# Fitting a helical minibinder to an ANTAR domain-containing protein

How can a small helical protein grip a surface that mixes greasy patches, exposed backbone and charges of both signs? Burying hydrocarbon is generally favorable, but every polar group taken out of water needs a new partner.

The target is an ANTAR domain-containing protein from Nocardioides, possibly just one domain of it. The site spans a helix and nearby strands and loops, and the binder has 87 residues. All structures and effects described here are computed, not measured.

Target sequence: MLADRLFEALTDLTEALDRTRTLPDASAVIADFALANLDADHAGVSLHPADGGVIRLAATSPVVHDLDAARAPGEPGPGSHDLEAGSVLTIADTRTDTRWPAWSARAAAAGVLSARLVGLTQLNQGSATLDLLSHEPHTHSTAGFLRARRAAKHAGLGLRLVDRIANLEEGLASRTLIGQAQGMLMERYGLSADHAMSYLRRNSQHANVKVRDLAEAIVADRDALPGDQPSTM

Starting binder: SKELEKLQEYLSDTFNYYSKLMNPAQKEELDTVLDAVYDVIEELHEAIESGDKSKKNKKKKKRLRKELKKAYDKFMKTIVEILKENS

Predicted complex (target, then binder):
Amino acid sequence: MLADRLFEALTDLTEALDRTRTLPDASAVIADFALANLDADHAGVSLHPADGGVIRLAATSPVVHDLDAARAPGEPGPGSHDLEAGSVLTIADTRTDTRWPAWSARAAAAGVLSARLVGLTQLNQGSATLDLLSHEPHTHSTAGFLRARRAAKHAGLGLRLVDRIANLEEGLASRTLIGQAQGMLMERYGLSADHAMSYLRRNSQHANVKVRDLAEAIVADRDALPGDQPSTM
Amino acid sequence: SKELEKLQEYLSDTFNYYSKLMNPAQKEELDTVLDAVYDVIEELHEAIESGDKSKKNKKKKKRLRKELKKAYDKFMKTIVEILKENS
């Protein structure tokens, strides 16, 4: 009976994720699912880059954002644990947990007395984590642990697929913009394809911007080009 | 029970630690073995929480504890075997 309800909820989650096109939209679907199904008062999806910090992909409540915003640069927190998909980190009572004392103190002051973080998937930008926050301490049970793990593994697959599709679309858009800018430089200055590409790379390096971003600016402003004029070699 | 909760946390921490030393196929293999441990934990938890004091349930719990030890041993053995492959 309980397993049947989770299975139906996961089927609905899969259908909802299939309709999402971005990481924030997919993450919002996951956070809402978690709030409805996973014994949490607040839920969110966070991204933990290897260089530290936290990126909030979704939150069901302001308290989730507020805890992120209160972290000092370089301050360690629960997400620093770098969770593999399906791994569960439990903070049974934020008033007594000593692993992250600054974070735990702020969580307790905000009325968040327990938390569970579950690994969703590894993305190019970092580890994605499902964050489950509660106003009651010790809300975590054997059954709750297993539900959270199963849901997170399922949701993590969907999130990774959305990310993969988005990255492929961005790569196509970048190649298109670079090709357009290259063609414009070839036409305006009579450059070969190779020389136009060399021009883009040199000006990208000089301006300290990505080639894609320079190309986008050239395409968007056909009358304005970077300060340097092409040279013969 | 608190014993099962501690075991779940230990298994999760152990998986998280050792999976970082593994390639994607090895992680998937270990994850499958870990899920088998969690399946037994779930069955044992349900048998404990039922409150059923019958001889049938007592025998079921005893069988499930043996199955849990066997599944746990397989999980640890799989870690060792994978690490040997990588050495």

Each step edits the binder and compares the result with the template, the best design so far.

## Step 1. What does Asn16Ser do in helix 1?

The edit is expected to hurt, so the template stays. Asn16 rests against the target's Leu83 and Ser87, hydrogen-bonding to Ser87 and the backbone of Glu84. Serine only grazes these residues, probably because it is too short. The binder's Asp39 also loses its salt bridge to the target's Arg150.

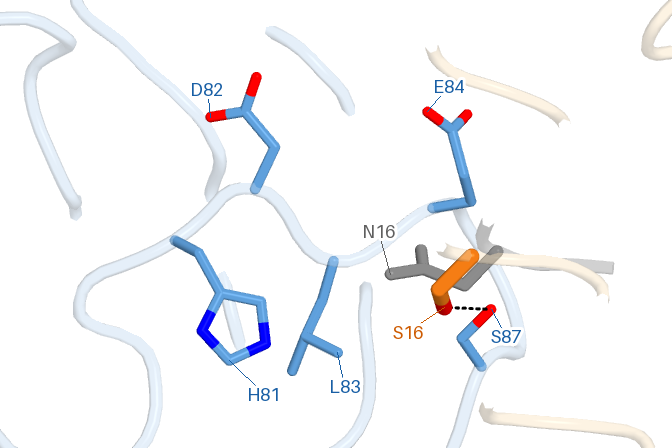
Asn16Ser near Leu83, Glu84 and Ser87, with the old side chain in gray, the new one in orange and target residues in blue. Throughout, dashed lines are the polar contacts of just the one model drawn; the discussion ignores those that don't recur across predictions.

## Step 2. How does Tyr38Trp fare in helix 2?

Tryptophan is expected to hurt badly and is dropped. Tyr38 lies against Phe145, Leu146 and Arg149 on the target helix, whereas the variant cannot be placed with confidence. The larger double ring may not fit there.

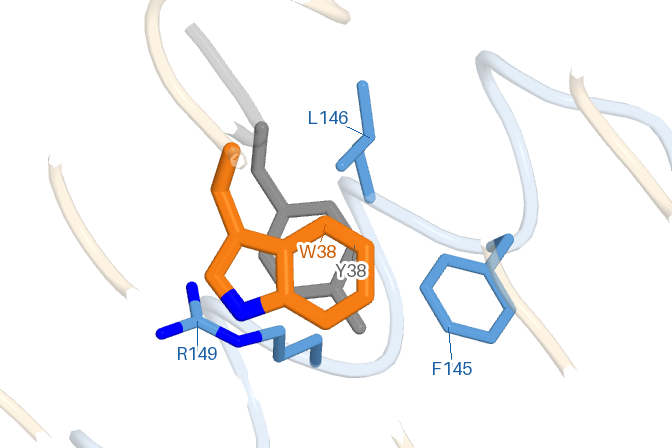
Tyr38Trp beside the target's Phe145, Leu146 and Arg149.

## Step 3. What follows from Glu42Leu in helix 2?

Little change is expected, and the template keeps glutamate. Glu42 touches the target's Leu146 and forms a salt bridge with Arg150. Leucine gives up the bridge but nestles against both Ala143 and Leu146, so nonpolar contact may offset the lost charge pair.

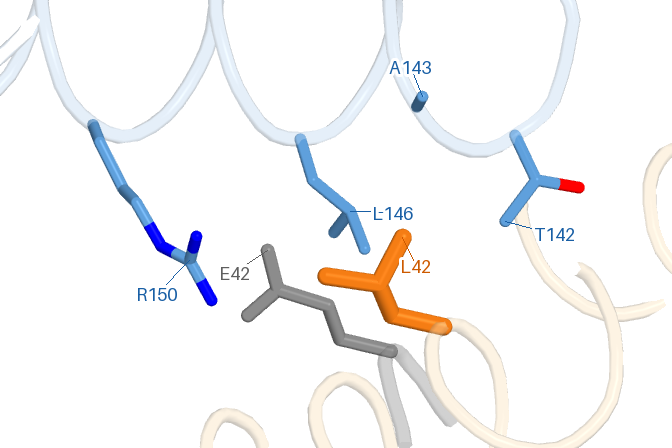
Glu42Leu with the target's Ala143, Leu146 and Arg150.

## Step 4. What is the effect of Asp31Thr in helix 2?

This edit is expected to hurt severely and is set aside. Asp31 forms salt bridges with the target's Arg149 and Lys153. With neutral threonine, no reliable binding arrangement emerges, suggesting that these two positive side chains need an acidic partner.

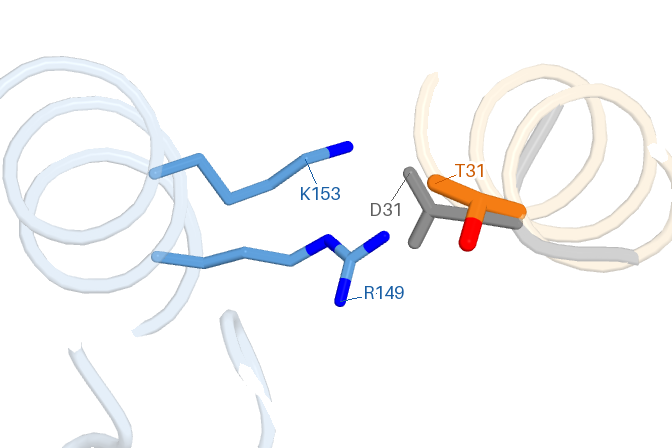
Asp31Thr, overlaid on the earlier design's pose, near the target's Arg149 and Lys153.

## Step 5. What about Asp35Asn, one turn along?

Asparagine is expected to hurt a great deal, leaving the template unchanged. Asp35 pairs with the same Arg149 and Lys153 of the target, and the variant's placement is uncertain. Because asparagine has nearly the shape of aspartate, the missing charge is the likely cause.

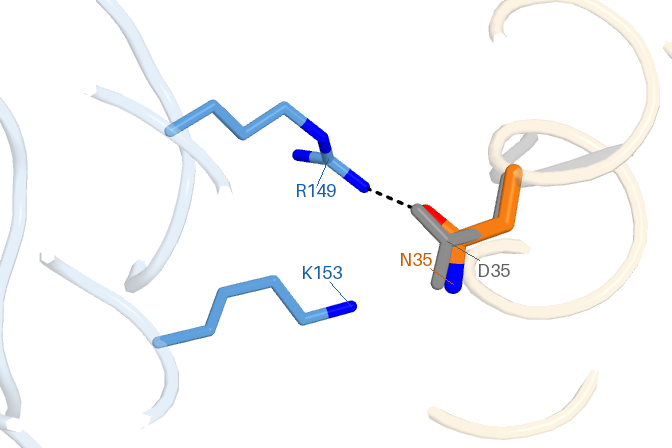
Asp35Asn facing the target's Arg149 and Lys153.

## Step 6. How does Asn16Leu compare in helix 1?

It is expected to hurt greatly, so Asn16 stays. Leucine is similar in size but cannot make asparagine's hydrogen bonds to the target's Ser87 and Glu84 backbone, and no dependable complex is predicted. Taken with serine, this suggests that the position needs both reach and polarity.

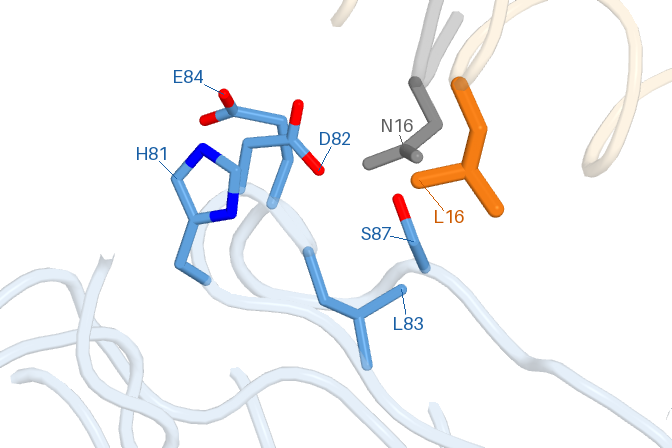
Asn16Leu beside the target's Leu83, Glu84 and Ser87.

## Step 7. What happens with Glu9Lys in helix 1?

Reversing the charge is expected to hurt sharply, and the edit is discarded. Glu9 leans on Thr90 in a target strand, while the lysine variant has no well-defined position on the target. That one contact hardly explains the drop, but repulsion from the target's nearby Arg99 and Arg116 might.

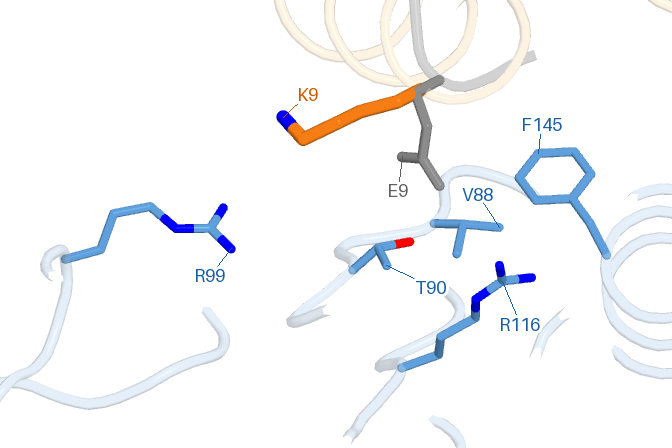
Glu9Lys among the target's Thr90, Arg99, Arg116 and Phe145.

## Step 8. What does Gln8Ser/His45Asn do in helices 1 and 2?

The pair is expected to help and becomes the template. Gln8 touches the target's Thr142 and Phe145 and hydrogen-bonds to the Thr142 backbone; serine retains only the Phe145 contact. Asn45 sits against Thr142, as histidine does.

Elsewhere, the backbones of the binder's Ser1 and Glu5 gain hydrogen bonds to Thr142, and its Glu9 reaches Phe145, although its Asp39 loses the bridge to Arg150. Smaller side chains may let helix 1 settle closer, but neither edit can be credited alone.

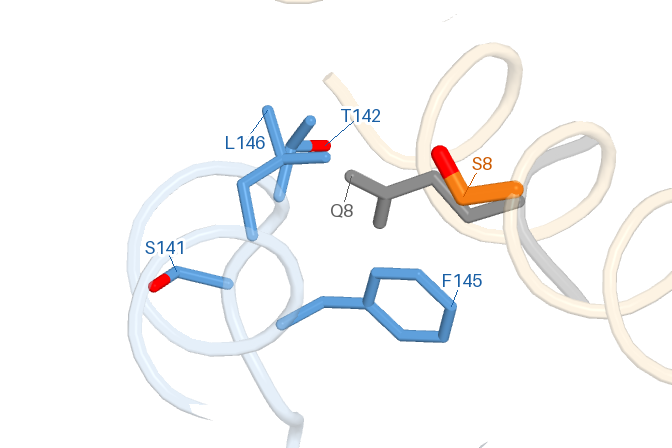
Gln8Ser, one of the two edits, near the target's Thr142 and Phe145.

## Step 9. How does Glu5Asp/Asn16Gln fare in helix 1?

The pair is expected to make little difference and is not carried forward. Asp5 keeps glutamate's contact with the target's Ser141 and its backbone hydrogen bond to Thr142, while adding further bonds to Thr142. Gln16 preserves the Leu83 contact and the bond to the Glu84 backbone. It hydrogen-bonds to Ser87, which Asn16 merely touches in this template, and to the Asp82 backbone.

Extra hydrogen bonds thus need not improve a design. Glutamine fits the idea that position 16 needs reach and polarity, though the two edits could mask each other.

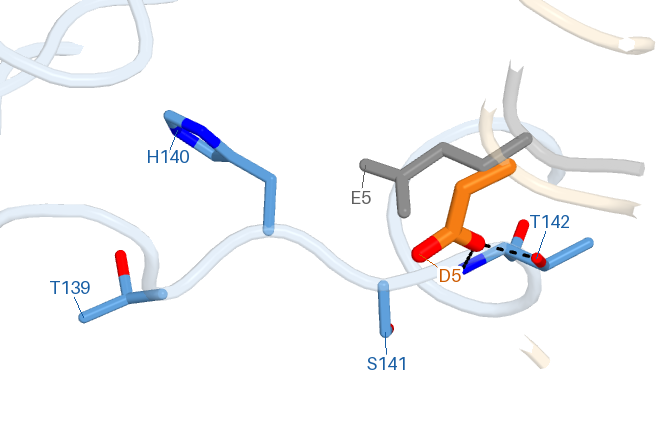
Glu5Asp, one of the two edits, beside the target's Ser141 and Thr142.

## Step 10. What comes of Glu5Lys/Glu42Gln in helices 1 and 2?

Together they are expected to hurt heavily, and neither is kept. Lys5 retains the contacts with the target's Ser141 and Thr142 and also touches His140. Gln42 stays against Leu146, but its salt bridge to Arg150 becomes a hydrogen bond.

Since leucine is tolerated at 42 without that bridge, suspicion falls on lysine's positive charge, although this step does not isolate it.

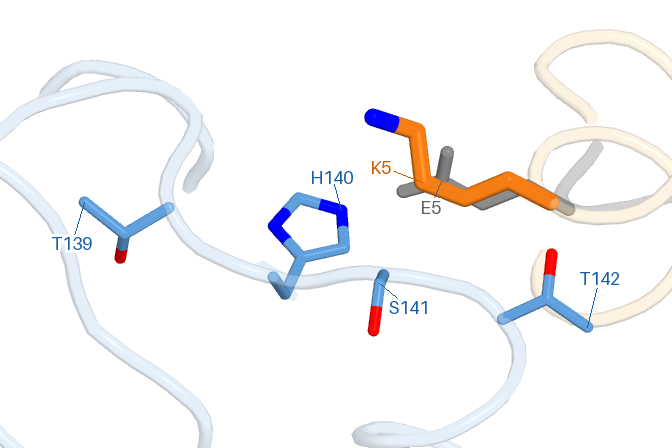
Glu5Lys, one of the two edits, near the target's His140, Ser141 and Thr142.

## Step 11. What does Ser19Ala change in helix 1?

Alanine is expected to help, and it joins the template. Both side chains rest against the target's Glu84, so the contacts do not explain the gain. Alanine favors helices more than serine does, and it may also help by removing a hydroxyl that has no partner on the target.

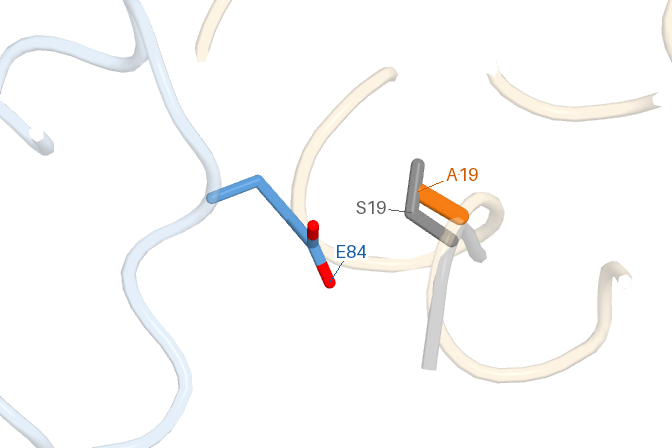
Ser19Ala next to the target's Glu84.

## Step 12. What is the effect of Glu9Asp in helix 1?

The shorter acid is expected to hurt, so glutamate remains. In the current template, Glu9 hydrogen-bonds to the target's Thr90, forms a salt bridge with Arg116 and lies against Phe145. Aspartate keeps only the Thr90 bond. Alongside the lysine result, this suggests that both charge and length matter.

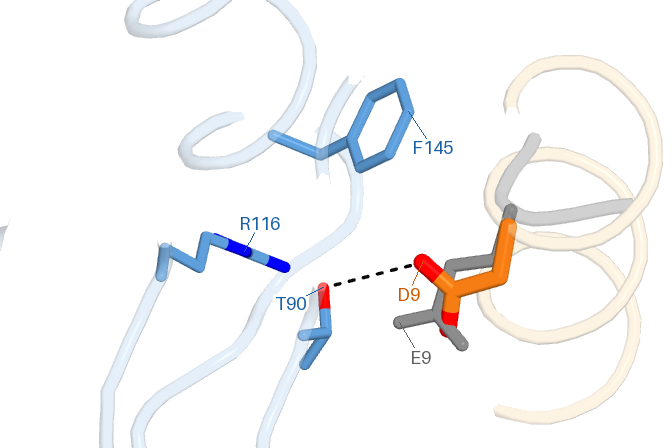
Glu9Asp with the target's Thr90, Arg116 and Phe145.

## Step 13. How does Leu4Tyr/Ser12Gly fare in helix 1?

This combination is expected to hurt badly and is dropped. Leu4 only brushes the target's Thr142, while Ser12 touches Phe145 and hydrogen-bonds to the backbone of Val88. The variant's docking is too uncertain to describe. Glycine removes the hydroxyl and may loosen the helix, but tyrosine's bulk could also be responsible.

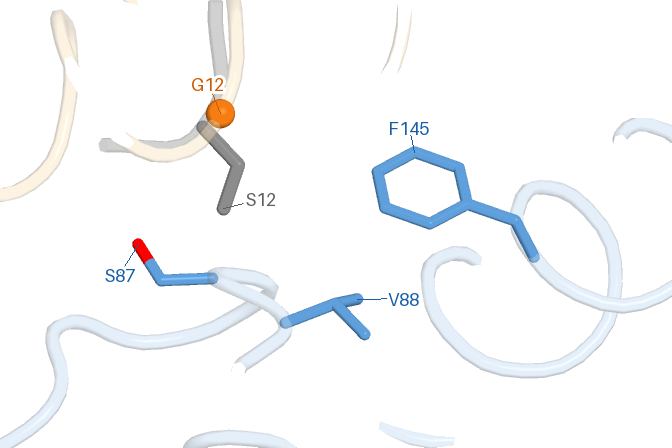
Ser12Gly, one of the two edits, near the target's Ser87, Val88 and Phe145.

## Step 14. What happens with Val80Pro in helix 3?

Proline is expected to help, and this design becomes the template. Neither side chain makes lasting contact with the target, so the interface offers no explanation. Proline usually bends or breaks a helix, and any benefit may come indirectly through the binder's shape.

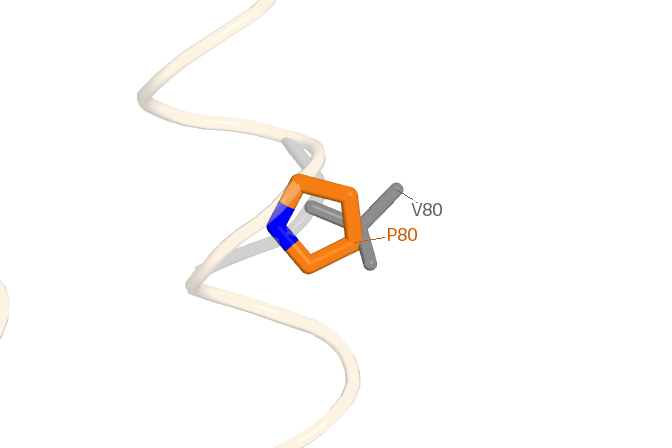
Val80Pro, with no target residue close enough to be drawn.

## Step 15. What does Glu9Asp/Ser12Ala do in helix 1?

The two edits are expected to hurt severely, and the template stands. Asp9 again keeps its bond to the target's Thr90 but loses Arg116 and Phe145. Ala12 cannot hydrogen-bond to the Val88 backbone and only skims Ser87, Val88 and Phe145. Salt bridges from the binder's Glu5 to Arg116 and its Lys20 to Glu84 also disappear.

Glu9Asp alone costs less, albeit on an earlier template, which suggests that the Ser12 hydroxyl matters.

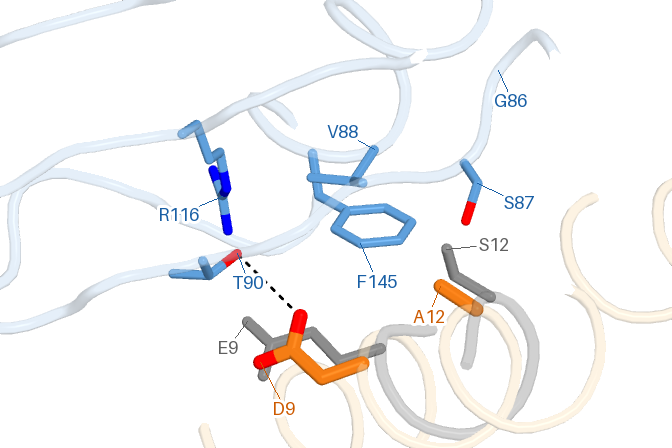
Glu9Asp/Ser12Ala near the target's Val88, Thr90, Arg116 and Phe145.

## Step 16. What follows from Ile41Lys in helix 2?

Lysine is expected to hurt greatly and is not adopted. Ile41 makes only glancing contact with the target's Thr142 and Leu146, yet the variant yields no trustworthy complex. A charge here may disturb the binder's own packing or sit poorly beside the nonpolar Leu146.

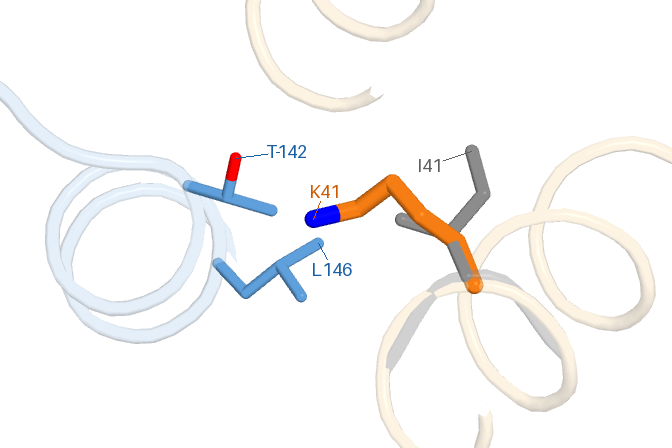
Ile41Lys, overlaid on the earlier design's pose, near the target's Thr142 and Leu146.

## What this target wants from a binder

The best design is the template from step 14, carrying Gln8Ser/Ser19Ala/His45Asn/Val80Pro. It is predicted to be far better than the start, with a confidently modelled interface.

Final binder: SKELEKLSEYLSDTFNYYAKLMNPAQKEELDTVLDAVYDVIEELNEAIESGDKSKKNKKKKKRLRKELKKAYDKFMKTIPEILKENS

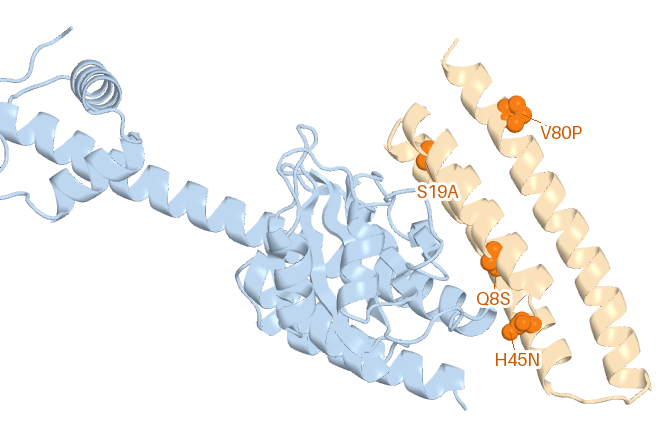
The final complex, with the target in pale blue, the binder in pale orange and side chains that differ from the start as orange spheres.

On binder helix 2, the predictions favor aspartates at 31 and 35, facing the target's Arg149 and Lys153, and tyrosine at 38 against Phe145, Leu146 and Arg149. Position 42 accepts glutamate or leucine.

On helix 1, they favor glutamate at 9, long enough to reach the target's Arg116, and probably serine at 12 for the Val88 backbone. Position 16 suits an amide that can hydrogen-bond to the loop at Glu84, and 19 suits alanine. The binder's Lys20 and Lys27, never edited, supply positive partners for Glu84, with Lys20 also engaging Asp82. Ser8 and Asn45 are favored as a pair, while the benefit of Pro80 remains unexplained.

The predictions argue against neutralizing 31 or 35, enlarging 38 to tryptophan, shortening 9, using serine or leucine at 16, and placing lysine at 9, 41 or possibly 5.